# Mutating a nanobody against a CopC family protein

The nanobody in this post covers a patch of strands and neighboring loops on a copper resistance CopC family protein. The patch mixes exposed backbone and polar or charged side chains with hydrophobic ones, including a proline, a leucine and a methionine.

The target's sequence: MSPRALRLALAVAAGIIWACETGIPPAQGHAIILESEPRQDATVATPKRLVLRFNSRLEKPLCSVQLVGGPRQRPVALLRPEADAAPDTLAYPLPPLEPGSYKVRWKVMAADGHVTEGAVPFTVTGAAPAQK

The starting nanobody: QVQLVESGGGSVQPGESLRLSCQASGRITSLYIMAWYRQAPGKQRELVARIALDGRTYYGDSAWGRFTISRDNTRNTVYLQMTSLNVEDTAVYYCNGIRAVRGDWLTLLDYWGRGTQVTVSS

Structure prediction before any mutation:
Amino acid sequence: MSPRALRLALAVAAGIIWACETGIPPAQGHAIILESEPRQDATVATPKRLVLRFNSRLEKPLCSVQLVGGPRQRPVALLRPEADAAPDTLAYPLPPLEPGSYKVRWKVMAADGHVTEGAVPFTVTGAAPAQK
Amino acid sequence: QVQLVESGGGSVQPGESLRLSCQASGRITSLYIMAWYRQAPGKQRELVARIALDGRTYYGDSAWGRFTISRDNTRNTVYLQMTSLNVEDTAVYYCNGIRAVRGDWLTLLDYWGRGTQVTVSS
């Protein structure tokens, strides 16, 4: 359980902290990440999908997601995003990932044109032997 | 390398309508977002309307209900139909286009026209 009620990485905390502190929604147009799969700082065995859900509609052609990690800390090529994801959601099927630390970097544009970016770290535990 | 050229500005009386046009020229391959901004004397530039490549629109507070943005993707032209104009709409109106450049990370390039004056006075 996260000791903080907030579920998001500190990298985007300014918008989230502002909204929580004031008790009002964040500035219109700022996309704040609401949840991710894998979750921030999670340890997972065989993640099948990368899912990022935001609090607003995204201009998806102007959004970018990168995955870096594994034993050599290299970029992982993501497949095409899932076309049927909701307007507030970016989703990608994942290739098999080697055990190690990973970081999702994301940059998104909300419907009103504001650009926000952040990261979601997670860890992949020992992959099943080749028998998968 | 993108040039945006606005036209259609002018002087009108309150309650009248104007239609602004913005044509992209030069070597344009694609502009994912096109928009109109405006700047009145002594004020910050503000978003009037945006239109995505797929036709989806977003309107700023000042334009809601009175202005309509549209685009012709074949000619990379965007229009702003303004109705029920009032003195507060007096401003220089700027066309904006956004292109995505993908390298090791996504870079967004903004292109701006020189603006067209709209003056609403009785």

Residues are numbered sequentially along each chain, without an antibody scheme. The nanobody's CDR1 loop rests on target P61 and L62, CDR2 faces target R57, E59, A111 and D112, and CDR3 reaches the target strands carrying S64 to Q66 and R105 to K107.

All structures and changes in binding here are computed, with nothing measured in the lab. In each step, a script mutates the working design, meaning the best so far, and the variant is compared with it.

## Step 1: A52→E

What happens when a small CDR2 alanine becomes glutamate?

Result: The mutation is predicted to strongly destabilize the complex and is dropped. Binder A52 only brushes target E59, so a glutamate could bring crowding and like-charge repulsion. That is an inference, since the variant cannot be placed reliably on the target.

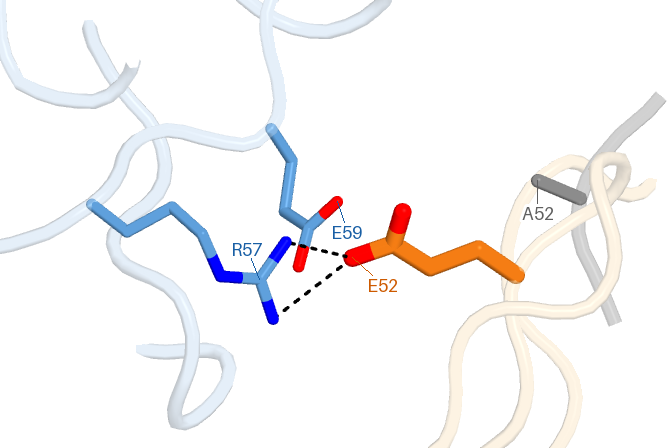
A52→E near target R57 and E59, with the old side chain gray, the new one orange and target residues blue. The close-ups each come from a single predicted structure, whose polar contacts are dashed; the text goes by what most predictions agree on, which may be fewer bonds.

## Step 2: L53→N/A100→V

How does a polar residue in CDR2 combine with a branched one in CDR3?

Result: The pair is predicted to destabilize the complex and is set aside. Binder L53 has no lasting target contact, while A100 grazes target L62. Valine may be too bulky there, but no dependable pose emerges and either mutation could be responsible.

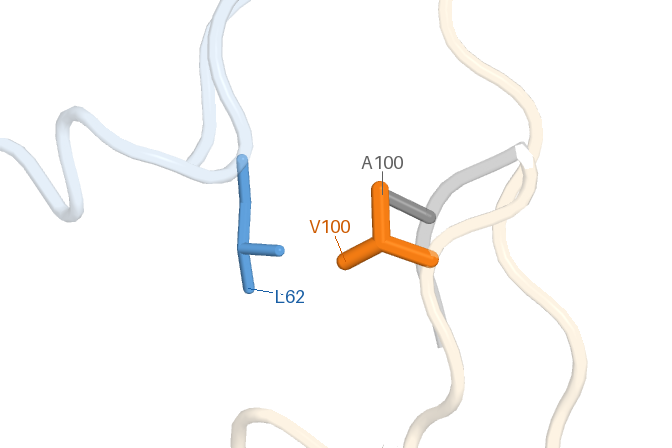
A100→V beside target L62.

## Step 3: Y32→V/Y58→R

What if tyrosines in CDR1 and CDR2 give way to valine and arginine?

Result: The prediction is a destabilized complex, so both tyrosines stay. Binder Y32 lies against target P61 and L62, and binder Y58 against target A111 and D112. Flat rings may cover these loops better than the replacements do, though the variant's placement is uncertain.

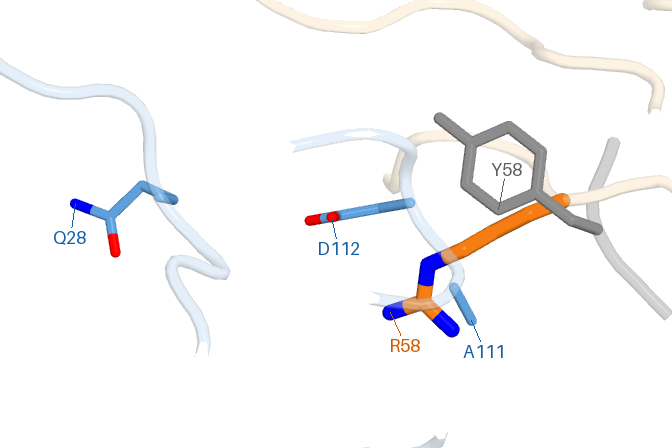
Y58→R with target Q28, A111 and D112.

## Step 4: R50→M/I98→L

What comes of removing a CDR2 charge while reshaping a hydrophobic CDR3 residue?

Result: Together they are predicted to destabilize the complex sharply, and neither is kept. Binder R50 hydrogen-bonds to the backbone of target A111 and rests against D112, while binder I98 just reaches target M109. Methionine cannot donate that bond, a plausible cost, but there is no trustworthy pose or single mutant to confirm it.

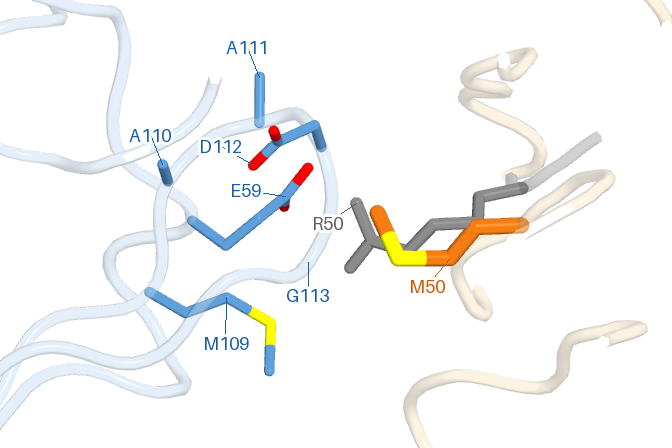
R50→M with target E59 and M109 through G113.

## Step 5: L106→I

Does it matter where the side chain branches at this CDR3 position?

Result: Isoleucine is predicted to stabilize the complex greatly, and it enters the working design. The leucine lies against target L62, C63 and S64, with a backbone hydrogen bond to target K107. Isoleucine gives up the C63 contact, keeps the rest and adds a backbone hydrogen bond to target S64. Side chains that branch next to the backbone favor an extended shape, which may help CDR3 line up with the target's strands.

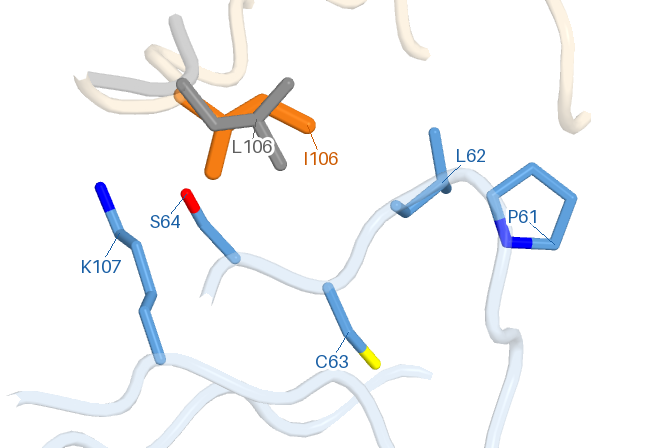
L106→I with target P61 through S64 and K107.

## Step 6: R102→G

What happens when a CDR3 arginine loses its whole side chain?

Result: Predicted stability is about the same, and the working design keeps R102. Hydrogen bonds to the backbone of target P61 and C63 vanish and the nanobody shifts. Binder D104 trades its backbone bond to target Q66 for packing, while binder W105 and I106 stop packing against target V65 and S64, respectively. The contacts do not explain why these losses cost so little.

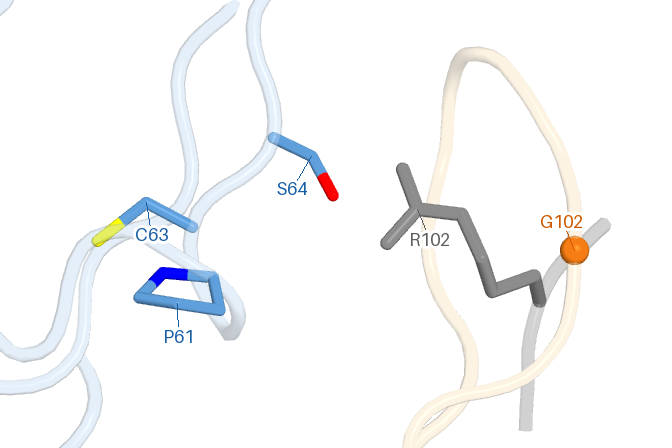
R102→G with target P61, C63 and S64.

## Step 7: Y32→F

Does the hydroxyl on this CDR1 ring matter?

Result: Removing it is predicted to leave stability essentially unchanged, so tyrosine stays. Phenylalanine still leans on target L62 but loses P61, suggesting that neither the hydroxyl nor that proline contact is essential.

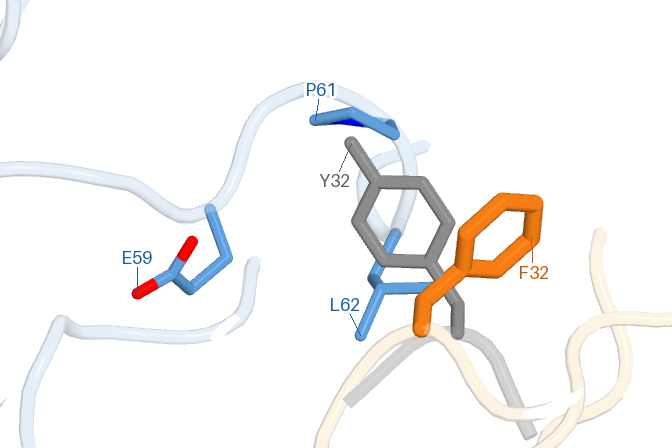
Y32→F with target E59, P61 and L62.

## Step 8: R102→Y

How does a ring fare in place of the CDR3 arginine?

Result: Tyrosine is predicted neither to stabilize nor to destabilize the complex appreciably, and is not adopted. It keeps the hydrogen bond to target P61's backbone and settles against that proline, but loses the bond to target C63. The position appears to tolerate very different residues.

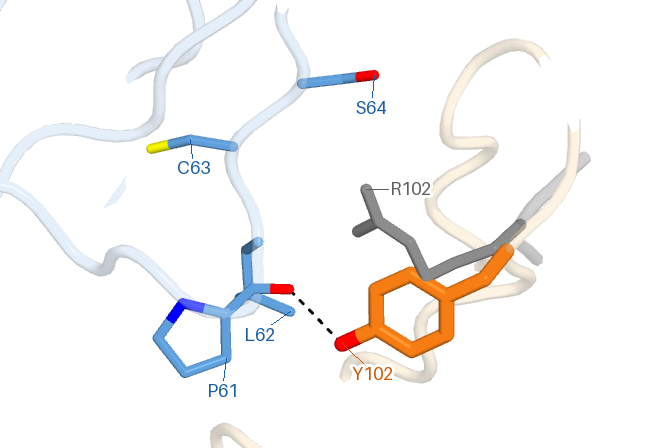
R102→Y with target P61 through S64.

## Step 9: A52→F/T107→S

What about a large ring in CDR2 with a smaller polar residue in CDR3?

Result: A large destabilization is predicted, and the pair is discarded. Binder F52 presses on target E59, which alanine only skims, and binder S107 lightly meets target K107, where threonine has no steady contact.

Nearby contacts rearrange. Binder I33 moves from target E59 to M109, and binder R50 gains a bond to target D112's backbone. Binder Y32 and Y58 lose target P61 and A111, respectively. Together with step 1, this suggests that position 52 has little room, though the serine may contribute.

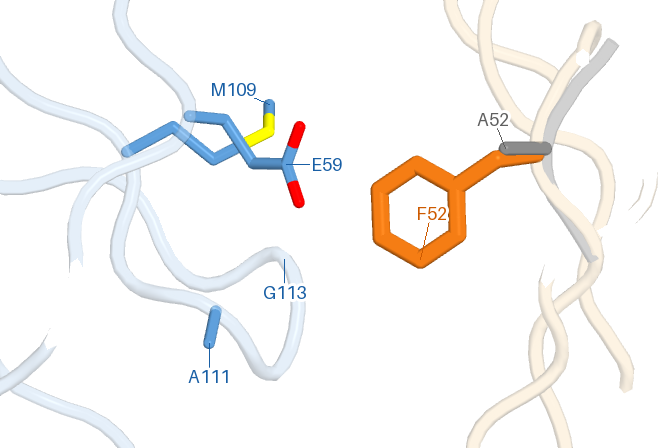
A52→F, with the old binder laid onto the new pose, near target E59, M109, A111 and G113.

## Step 10: W105→S

What if the tryptophan in CDR3 becomes serine?

Result: This single mutation is predicted to destabilize the complex severely, so tryptophan remains. Its broad ring system spans target S64 to Q66 and R105 to K107. Serine offers only a hydrogen bond to target S64, and binder I106 loses its backbone bond to that residue. The tryptophan probably both covers the strands and holds its neighbor in position.

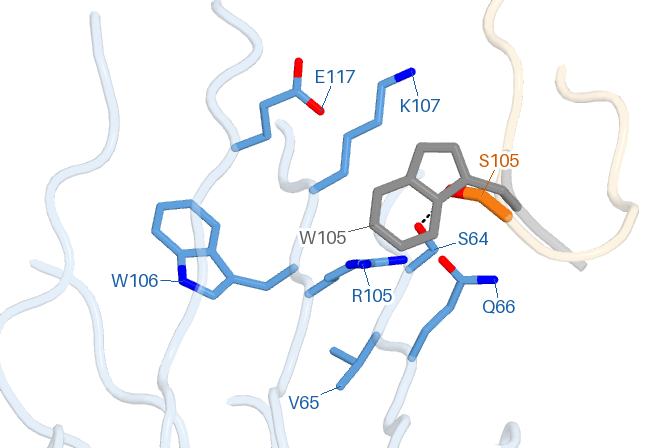
W105→S with target S64 through Q66, R105 through K107 and E117.

## Step 11: A100→G/R102→G

How does CDR3 respond to two new glycines?

Result: The pair is predicted to stabilize the complex, and both join I106 in the working design. Binder G100 grazes target L62 as alanine does, and G102 lacks arginine's bonds to target P61 and C63. Binder D104 again swaps its backbone bond to target Q66 for packing, while binder I33 loses target L62 and binder W105 loses target V65.

These contacts do not account for the gain. R102→G alone is neutral in step 6, which points to A100→G or the combination. Glycine may let the loop bend with less strain.

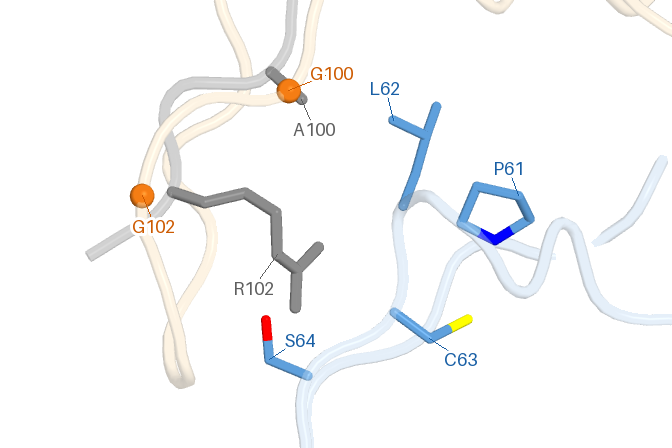
A100→G/R102→G with target P61 through S64.

## Step 12: D104→S/I106→V

What follows from shrinking both neighbors of the CDR3 tryptophan?

Result: The complex is predicted to be about as stable as before, and the working design stands. Binder S104 hydrogen-bonds to target Q66 in place of aspartate's packing. Binder V106 loses target L62 but retains the backbone bonds to target S64 and K107, consistent with valine branching as isoleucine does.

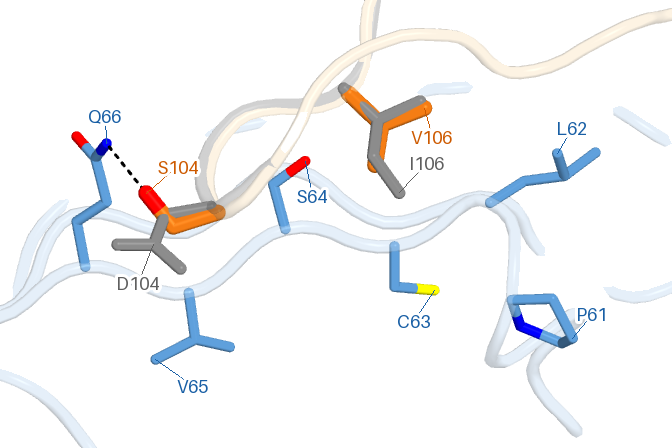
D104→S/I106→V with target P61 through Q66.

## Step 13: G100→F/W105→Q

What if CDR3 gains a ring at one position and loses one at another?

Result: The exchange is predicted to destabilize the complex heavily and is rejected. No reliable pose is found. Glutamine probably cannot match tryptophan's coverage of the target strands, and phenylalanine may crowd the spot where glycine skims target L62.

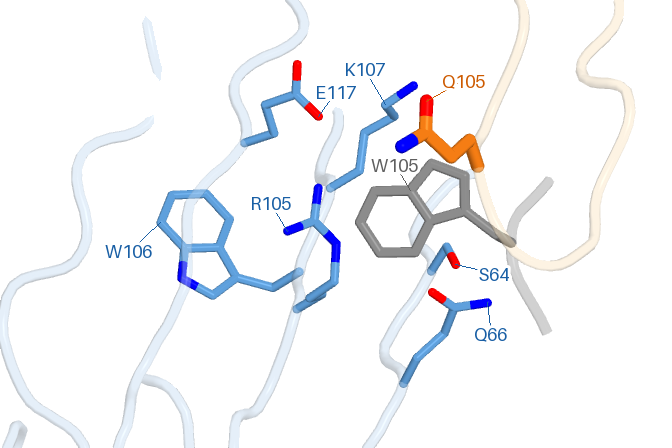
W105→Q with target S64, Q66, R105 through K107 and E117.

## Step 14: Y32→L/W105→H

How do leucine in CDR1 and histidine in CDR3 compare with the residues they replace?

Result: A strongly destabilized complex is predicted, so neither is carried forward. The variant's pose is uncertain. Binder Y32 normally covers target E59, P61 and L62, and leucine may fit them less well. Histidine is smaller and more polar than tryptophan, and could leave the target strands partly exposed.

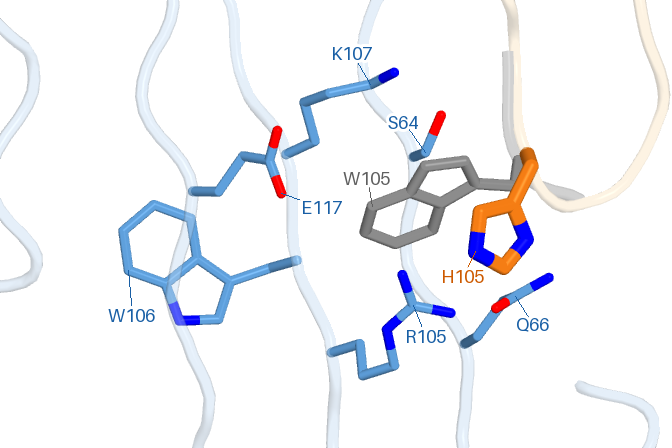
W105→H, with the variant laid onto the earlier design's pose, near target S64, Q66, R105 through K107 and E117.

## Step 15: Y32→F

What does removing the CDR1 hydroxyl do now that CDR3 carries the new glycines?

Result: Predicted stability holds about level, and tyrosine is retained. Either ring lies against target E59, P61 and L62, again suggesting that the hydroxyl adds little.

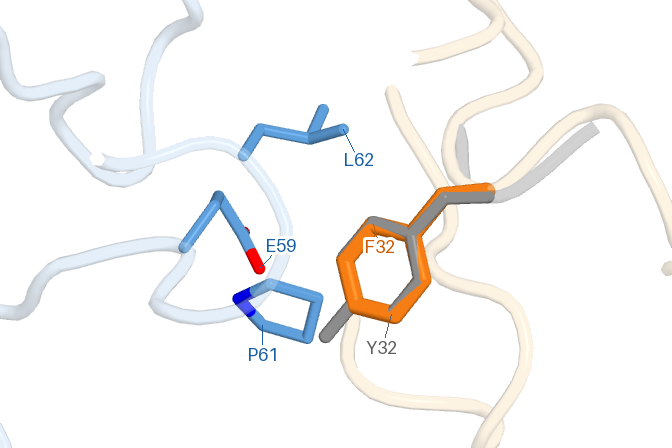
Y32→F beside target E59, P61 and L62.

## Step 16: Y32→F/W105→F

What happens with phenylalanine at both the CDR1 and CDR3 positions?

Result: The combination is predicted to destabilize the complex greatly and is dropped. Because Y32→F alone is neutral, W105→F is the likely cause. Binder F105 touches the same target residues as tryptophan, plus V65, while binder F32 loses target E59 and binder D104 loses target Q66. A smaller ring may reach the same residues without filling the space between them.

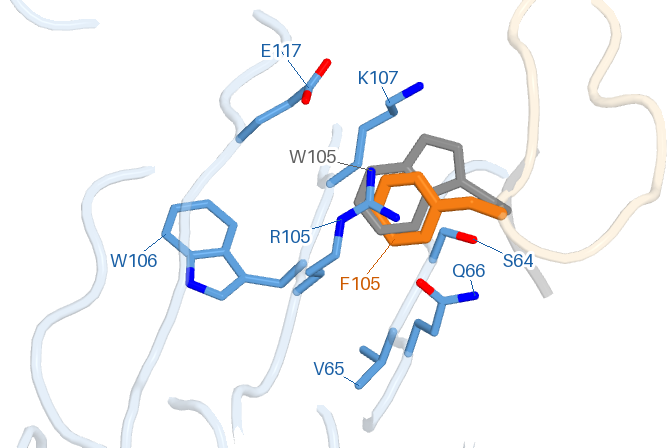
W105→F with target S64 through Q66, R105 through K107 and E117.

## Step 17: Y32→I/I106→V

How does isoleucine in CDR1 pair with valine in CDR3?

Result: These mutations are predicted to destabilize the complex and are not kept. Binder I32 holds target P61 and L62 but loses E59. Binder V106 keeps its backbone bonds but loses target L62. Valine is tolerated in step 12, so the missing ring is a suspect, although valine has a different partner mutation there.

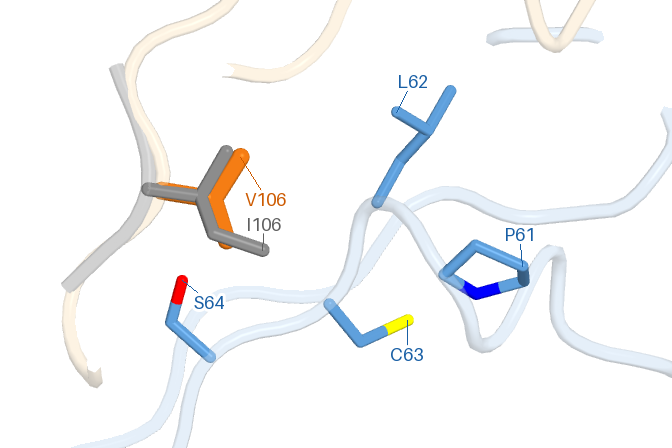
I106→V with target P61 through S64.

## Step 18: T57→Q

What does a longer polar side chain do at this CDR2 position?

Result: Little change in stability is predicted, and threonine stays. Binder T57 only brushes target R57 and glutamine makes no consistent contact, so the position seems peripheral.

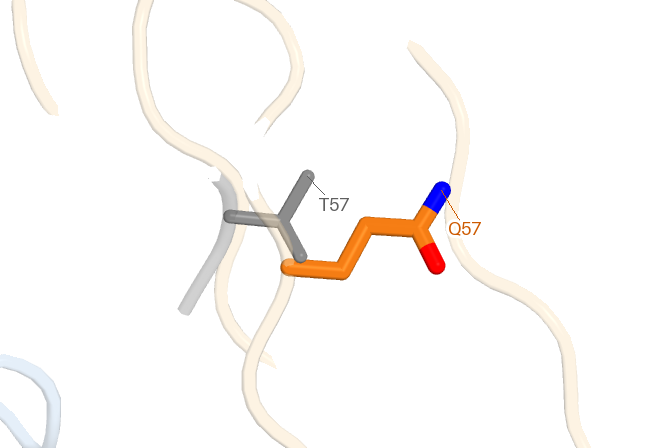
T57→Q, with no target residue close enough to draw.

## The final design: A100→G/R102→G/L106→I

The best design overall combines steps 5 and 11: QVQLVESGGGSVQPGESLRLSCQASGRITSLYIMAWYRQAPGKQRELVARIALDGRTYYGDSAWGRFTISRDNTRNTVYLQMTSLNVEDTAVYYCNGIRGVGGDWITLLDYWGRGTQVTVSS

Its complex is predicted to be far more stable than the starting one, with moderate confidence in the modelled interface.

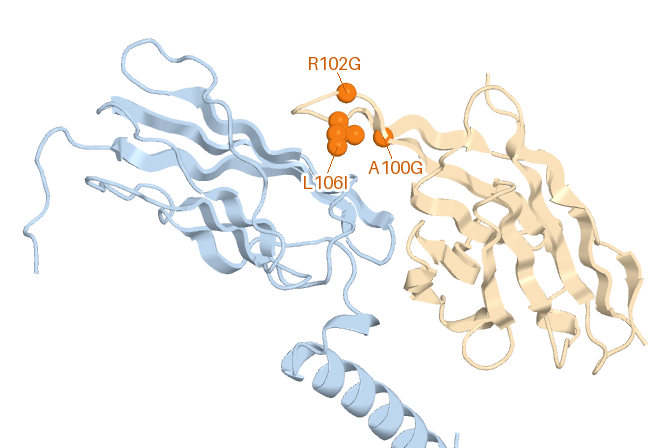
The final complex, with the target pale blue, the binder pale orange and the side chains that differ from the start as orange spheres.

## What this target wants from a binder

The predictions favor a CDR3 that covers the target's strands and hydrogen-bonds to them through its backbone. That means tryptophan at binder position 105 and isoleucine at 106, bonded to target S64 and K107. Valine preserves those bonds but offers less packing. Glycines at binder positions 100 and 102 are favored as a pair, perhaps for the loop shape they allow.

Over target P61 and L62, the predictions lean toward an aromatic ring at binder position 32, either tyrosine or phenylalanine. They also support keeping binder R50 and Y58 against target A111 and D112, although each is changed only alongside another mutation.

The changes they disfavor are a smaller replacement for binder W105, bulk or negative charge at binder position 52 opposite target E59 and, more tentatively, larger residues at binder position 100.